A binder to this face of the phosphocarrier protein HPr from Chlamydiia must cover exposed leucine and methionine side chains while accommodating the polar groups around them. Burying the former releases water, whereas burying the latter without a hydrogen-bond partner costs energy. The binder here is a nanobody, numbered sequentially along its chain. Every structure and outcome below is computed from models of the interface, and none is measured.

Target: MSIQSPMERCKAKGIFVVRNERGLHTRPSTEIVKCAAAFKSDVRLTYQKTEVNAKSLLGILMLAATRGSRISVTATGDDAQQAVETLLDLARNKFNINY

Starting nanobody: QVKLEESGGGLVQAGGSLRLSCAASERLFSNDYLAWFRQAPGAEREFVAVISWSNGRTYYADSVKGRFTISRDNAKVTVYLQMNNLKREDTAVYFCAVINDSSTGIGPEEVSYWGQGTQVTVSS

Predicted starting complex, target first:
């Protein structure tokens, strides 16, 4: 992987697939908020042309994402790359929720 | 600053329907959420339903899914709660609420503005 320029470190993006059997219900959505809130970057989730603040529980719940949904993550700020990578890792572990 | 006025509460028999209204005193921000909460005697206020002011997407508490519908009329700055197949456990004071986009939760502590409440009583 090439090292990104300083300007690219201000922005980051990624995609995760919802693995939770019941989708992004309240518990995995709360874990997303907790993760995103730990970073200073502005973190956004996009699904079906709807973009929401990843630090807003209501926003995430309103995505109504089900199992198999592909969620785009974008972050802007000094810690944007770490925010995206950490959130994607959390998603791979089903946000520590086995349902 | 924002005043919320609920109306439409009352006494209804189990299985019946009721429609609540909540009018806001001034224009809401596009990133605001309008929610309904309820409080049964001796209980804490609990979330019922929420609608995004800008795009109309909704979210419901599990206990009311399929029975309650939240909707909005942007021109009248009003949100509604249609309550069908009412049960005795739906008896509560219902509060209209505004929650902004920066909120990290859906509990009553996240509410920016509360209405006065309207009583809904479901008889057997």
């Amino acid at each position: 992987m090439s090292i990104q320029s300083p300007m690219e470190r201000c922005k980051a993006k990624g995609i995760f697939v919802v693995r939770n059997e019941r989708g992004l219900h309240t518990r995995p959505s709360t874990e997303i908020v907790k993760c995103a809130a730990a970073f200073k970057s502005d973190v956004r989730l996009t699904y079906q042309k709807t973009e929401v603040n990843a630090k807003s529980l209501l926003g995430i719940l309103m995505l109504a994402a089900t199992r198999g949904s592909r969620i785009s993550v974008t972050a802007t700020g000094d810690d944007a790359q770490q925010a995206v990578e950490t959130l994607l890792d959390l998603a791979r572990n089903k946000f520590n929720i086995n349902y | 600053q924002v005043k919320l006025e609920e109306s439409g509460g009352g006494l209804v028999q189990a299985g019946g329907s009721l429609r609540l209204s909540c009018a806001a005193s001034e224009r809401l921000f596009s990133n605001d959420y309008l929610a309904w909460f309820r409080q049964a005697p001796g209980a804490e206020r609990e979330f019922v339903a929420v609608i995004s002011w800008s795009n109309g997407r909704t979210y419901y508490a599990d206990s009311v899914k399929g029975r309650f519908t939240i909707s909005r009329d942007n021109a009248k700055v009003t949100v509604y709660l249609q309550m069908n197949n009412l049960k005795r456990e739906d008896t509560a004071v219902y509060f209209c609420a505004v929650i902004n986009d920066s909120s990290t939760g859906i509990g009553p502590e996240e509410v920016s503005y509360w209405g006065q409440g309207t009583q809904v009583t479901v008889s057997s």

## Trial 1: positions 32 and 104

Following D to A at position 32 and T to S at position 104, the binder is predicted to bind about as tightly as before. Neither residue at 32 makes a steady contact. T104 rests against target V33, while the smaller serine only grazes target V33, K55 and L57, suggesting that this packing contributes little. Neither edit is kept.

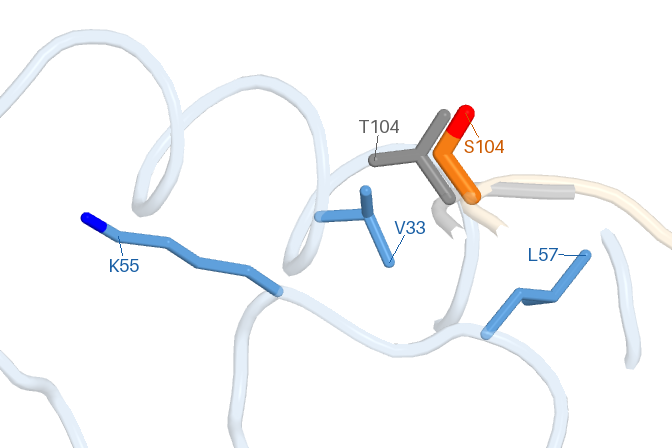
T to S at position 104 beside target V33, K55 and L57, with the old side chain gray, the new one orange and the target's residues blue. These views use one predicted model apiece and draw its polar contacts as dashes; the text counts only contacts that most of the models share.

## Trial 2: position 52

With S to T at position 52, predicted affinity falls. The serine just brushes target M62, and the threonine variant cannot be placed reliably. Branching next to the backbone may fit poorly here. Serine stays.

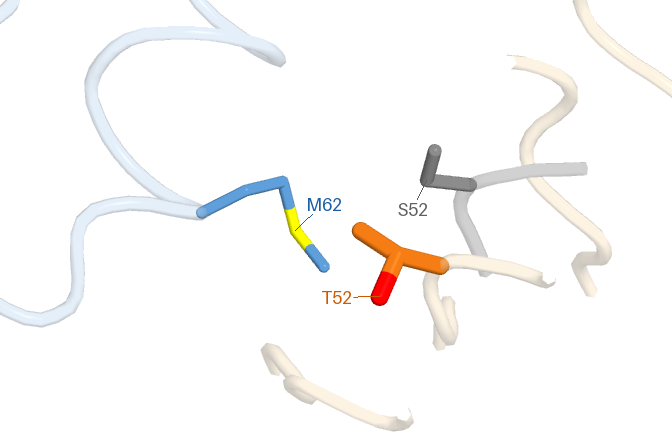
S to T at position 52, near target M62.

## Trial 3: positions 33 and 57

Should Y to V at position 33 and R to S at position 57 be made, recognition is expected to deteriorate. Y33 covers target L58 and M62, while R57 lies against that methionine and hydrogen-bonds to its backbone. Both replacements are much shorter, and no dependable complex emerges. The edits, whose effects cannot be separated, are dropped.

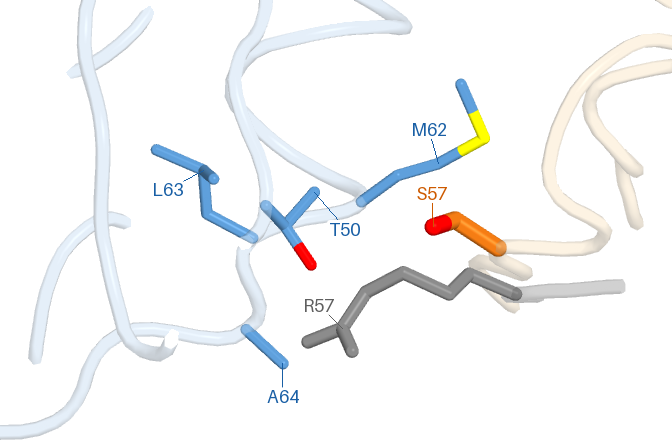
R to S at position 57, with target T50, M62, L63 and A64.

## Trial 4: position 57

R to I at position 57 is likely a setback, and leaves the binding geometry uncertain. Isoleucine is hydrophobic but, like serine, probably cannot replace arginine's long reach and its hydrogen bond to the backbone of target M62. Arginine is retained.

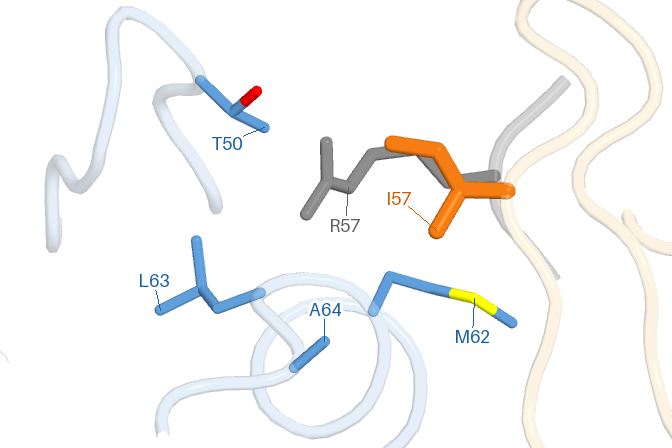
R to I at position 57, with target T50, M62, L63 and A64.

## Trial 5: position 51

Upon I to V at position 51, the complex is predicted to form about as readily. Either side chain only skims target M62, so removing one carbon changes little. The starting design stands.

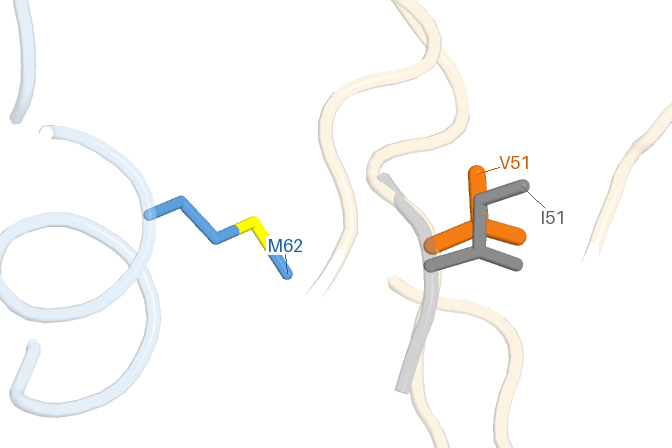
I to V at position 51, near target M62.

## Trial 6: positions 51 and 103

Following I to V at position 51 and S to L at position 103, modelled binding is weaker, with no settled orientation. Since V51 alone is neutral, suspicion falls on the leucine. S103 lightly touches target K55, S56 and L57, a partly polar edge that may not suit a bulky hydrocarbon. Both edits are discarded.

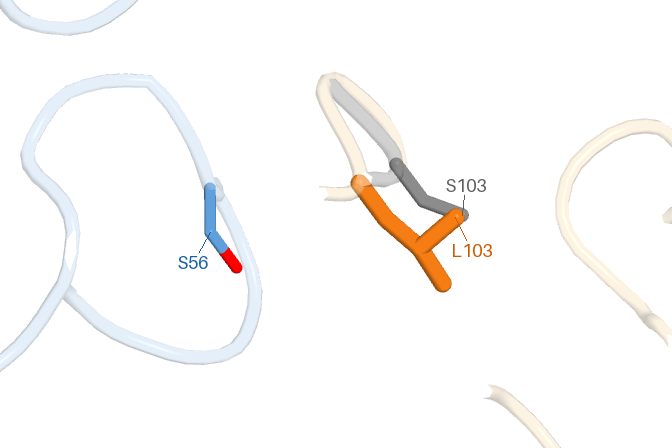
S to L at position 103, near target S56.

## Trial 7: positions 59 and 105

With Y to R at position 59 and G to D at position 105, computed affinity drops. Y59 hydrogen-bonds to target T26 and leans on target L61, while G105 passes close to target L57 and L58. Either new charge could be costly beside these leucines, but the variant's placement is too uncertain to tell. Neither is adopted.

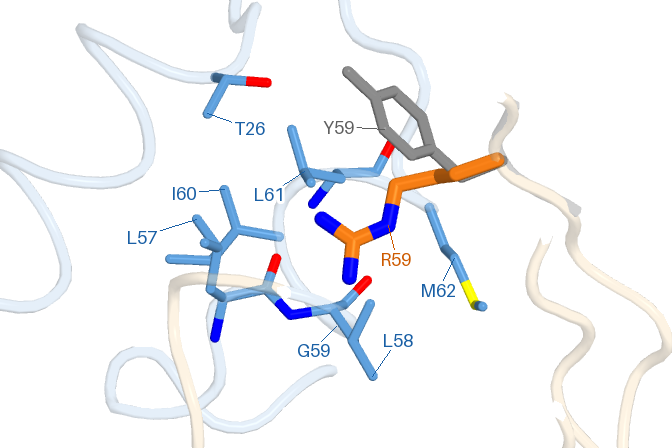
Y to R at position 59, laid onto the earlier design's pose, with target T26 and L57 through M62.

## Trial 8: position 52

Should S to N at position 52 be made, predicted recognition continues essentially unaltered. Asparagine, which branches farther from the backbone than threonine, brushes target M62 as serine does. Binder R57 gains a hydrogen bond to target T50 without evident benefit, and serine stays.

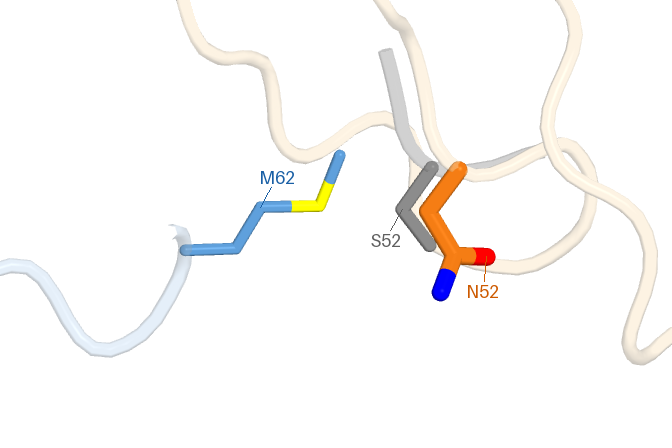
S to N at position 52, near target M62.

## Trial 9: positions 101 and 106

D to P at position 101 with I to V at position 106 is likely a step backward, yielding no convincing complex. The backbone of D101 hydrogen-bonds to target S56, and proline both stiffens a loop and lacks an amide hydrogen. Valine offers less surface than I106 to target L57 and L58. Either could be responsible, and both are dropped.

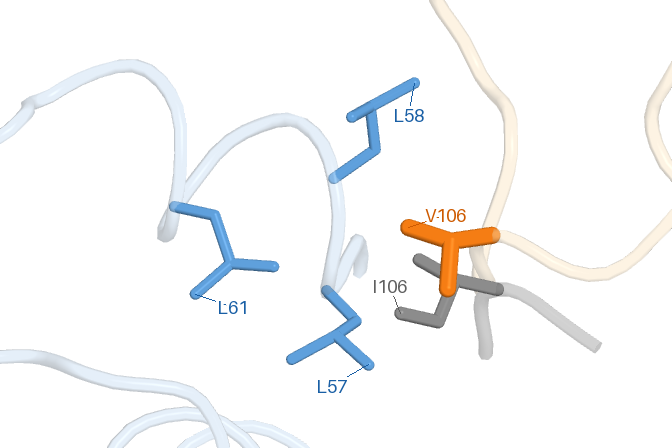
I to V at position 106, with target L57, L58 and L61.

## Trial 10: position 106

Upon I to Y at position 106, the complex is predicted to form more readily. The ring keeps isoleucine's contacts with target L57 and L58 and extends to L61. Elsewhere, binder Y33 meets target G59, binder F47 meets target L58, and binder R57 hydrogen-bonds to target T50. Broader coverage of the leucines plausibly explains the gain. This becomes the best design so far.

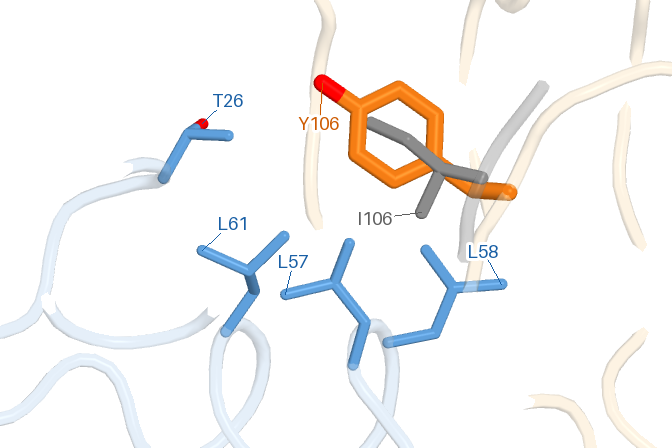
I to Y at position 106, with target T26, L57, L58 and L61.

## Trial 11: positions 32 and 58

Following D to Y at position 32 and T to H at position 58, the binder is expected to bind more tightly than the best design so far. Position 32 still has no steady partner, and histidine grazes target M62 as threonine does, so the contacts do not explain the gain. Both edits are carried forward.

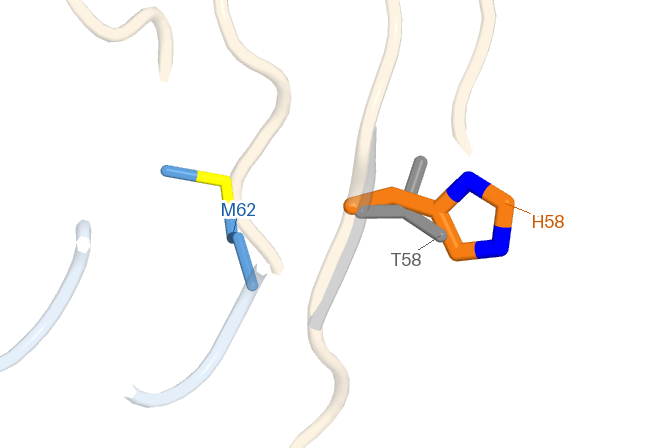
T to H at position 58, near target M62.

## Trial 12: position 52

With S to L at position 52, predicted affinity falls sharply. Serine by now sits against target M62, and leucine does too, but the surroundings change. Binder F47 leaves target L58, binder Y59 loses its bond to target T26, and binder D101 loses its bond to target S56. New polar links, including a salt bridge from D101 to target R44, do not compensate. Leucine may crowd the present arrangement, and is not kept.

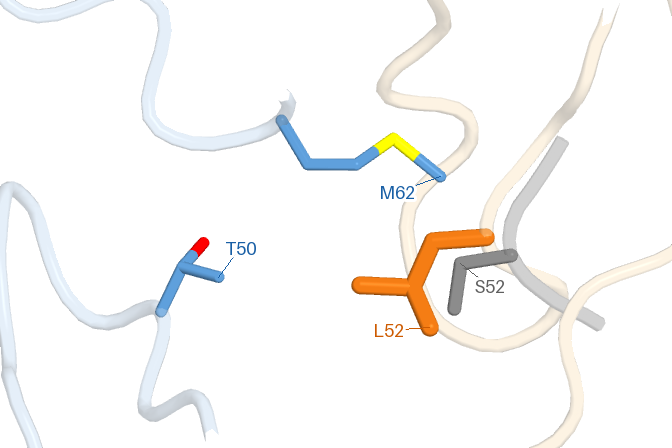
S to L at position 52, with target T50 and M62.

## Trial 13: positions 50 and 99

Should V to I at position 50 and I to V at position 99 be made, modelled recognition deteriorates badly and the orientation becomes doubtful. Binder V50 contacts target L58 and M62, and I99 also contacts that leucine. The swap conserves composition, so shape presumably matters here. It is rejected.

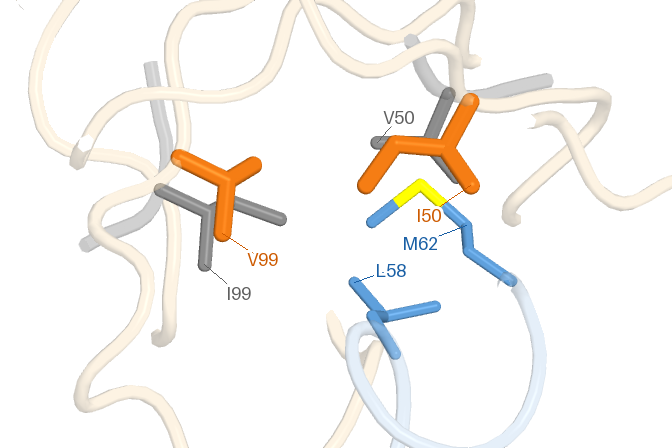
V to I at position 50 and I to V at position 99, with target L58 and M62.

## Trial 14: position 33

Y to M at position 33 is likely a large setback. Tyrosine spans target L58, G59 and M62, whereas the methionine variant finds no reliable placement. A flexible chain may be unable, by itself, to replace the ring's broad support. Tyrosine remains.

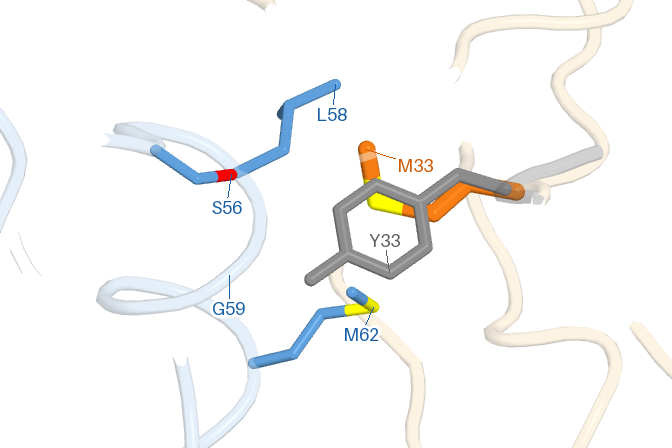
Y to M at position 33, with target S56, L58, G59 and M62.

## Trial 15: positions 33 and 105

Upon Y to M at position 33 and G to V at position 105, the complex is predicted to form far less readily. Methionine takes over tyrosine's three contacts, but V105 lacks glycine's light touch on target L57 and L58. The binder shifts, with its F37 replacing its V50 against target L58. Despite new polar links to target T50 and R44, bonds to target T26 and the M62 backbone are lost. Neither edit is kept.

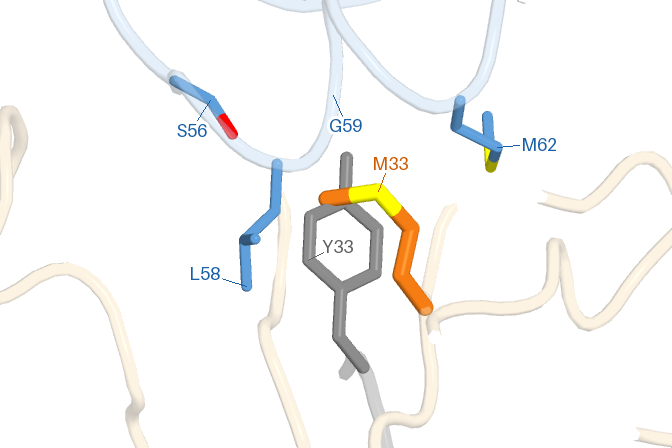
Y to M at position 33 in this double variant, with target S56, L58, G59 and M62.

## Trial 16: positions 33 and 52

Following Y to M at position 33 and S to L at position 52, the binder is predicted to bind far more tightly, although each edit alone is strongly unfavorable. M33 covers target L58, G59 and M62, and L52 also presses on M62. The binder shifts, losing the same contacts as in trial 15, while its F37 reaches target L58, its N55 hydrogen-bonds to target T50, and its R57 meets target L63. Perhaps removing the ring makes room for leucine, which in turn supplies the missing bulk. The pair joins the best design so far.

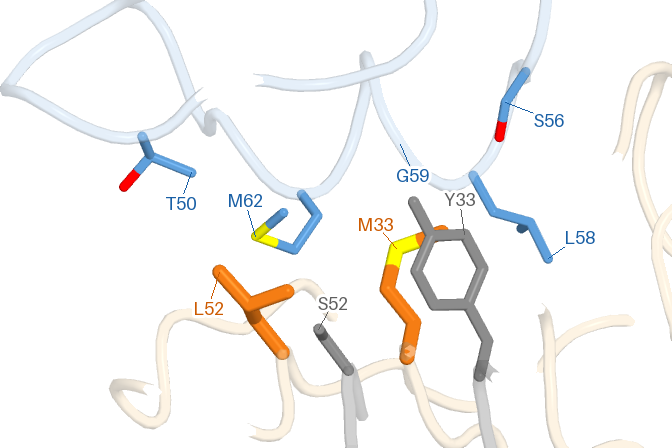
Y to M at position 33 and S to L at position 52, with target T50, S56, L58, G59 and M62.

## Trial 17: positions 99 and 102

With I to G at position 99 and S to E at position 102, computed affinity declines. Glycine gives up the contact with target L58, while glutamate, like serine, only skims target N53. Binder F47 gains target L61, but binder M33 loses target M62. Lost hydrophobic packing is the likelier cause, though it is not isolated. Both edits are dropped.

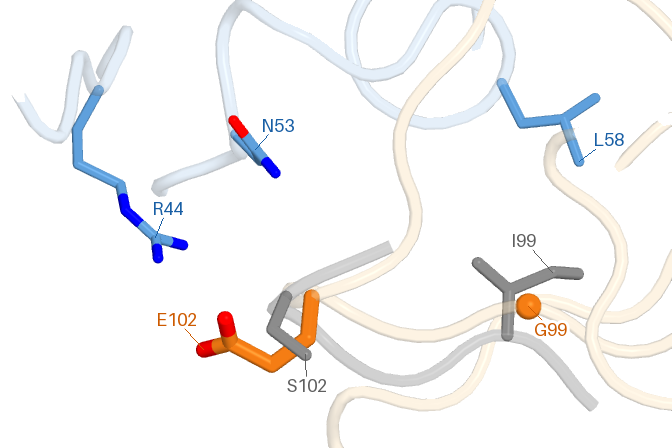
I to G at position 99 and S to E at position 102, with target R44, N53 and L58.

## Trial 18: positions 58 and 99

Should H to V at position 58 and I to F at position 99 be made, predicted recognition deteriorates greatly, with no trustworthy complex. H58 only brushes target M62 and A64, whereas I99 bears on target L58. Phenylalanine may fit that space poorly, though valine could share the blame. Neither is adopted.

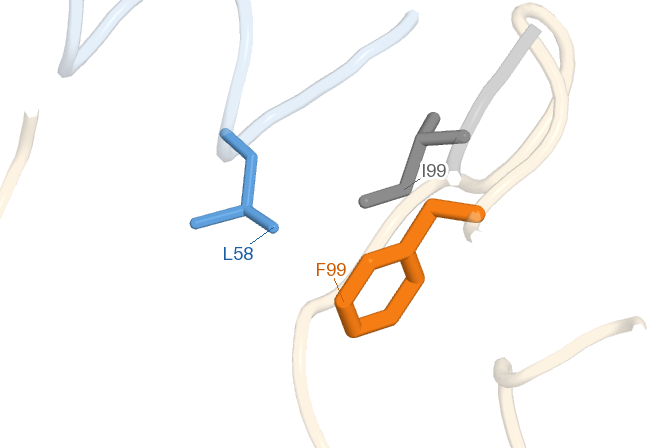
I to F at position 99, beside target L58.

## What this target wants

The best design overall comes from trial 16. It carries Y32, M33, L52, H58 and Y106, has a confidently modelled interface, and is predicted to bind far better than the start.

Final nanobody: QVKLEESGGGLVQAGGSLRLSCAASERLFSNYMLAWFRQAPGAEREFVAVILWSNGRHYYADSVKGRFTISRDNAKVTVYLQMNNLKREDTAVYFCAVINDSSTGYGPEEVSYWGQGTQVTVSS

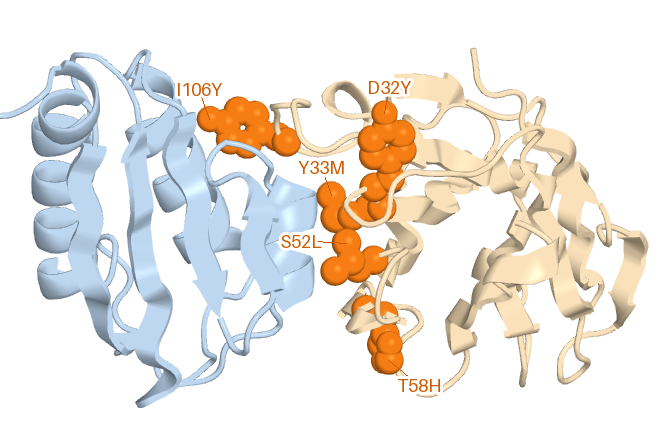
The final complex, with the target pale blue, the binder pale orange and side chains that differ from the start as orange spheres.

The predictions favor a fitted hydrophobic enclosure for target L58 and M62. Binder M33, F37, F47 and I99 surround the leucine, while binder M33, V50 and L52 cover the methionine, with M33 and L52 favored only as a pair. Aromatic rings serve the flanks: binder Y59 lies on target L61 and A64, and binder Y106 now rests on target T30, V33 and K34.

The rim appears to need hydrogen-bond partners. Binder R57 reaches target Q48 and the L63 backbone, binder N55 meets target T50, and binder E110 engages target S56 and the L57 and L58 backbone. The backbone of binder D101, S103 and G105 bonds to target R44, N53, and K55 and L57, respectively.

The predictions argue against shortening binder R57 or placing bulk at binder position 103. Resizing I99 or replacing G105 also looks risky, although those edits appear only alongside others. Above all, they favor judging side chains that share a target residue together.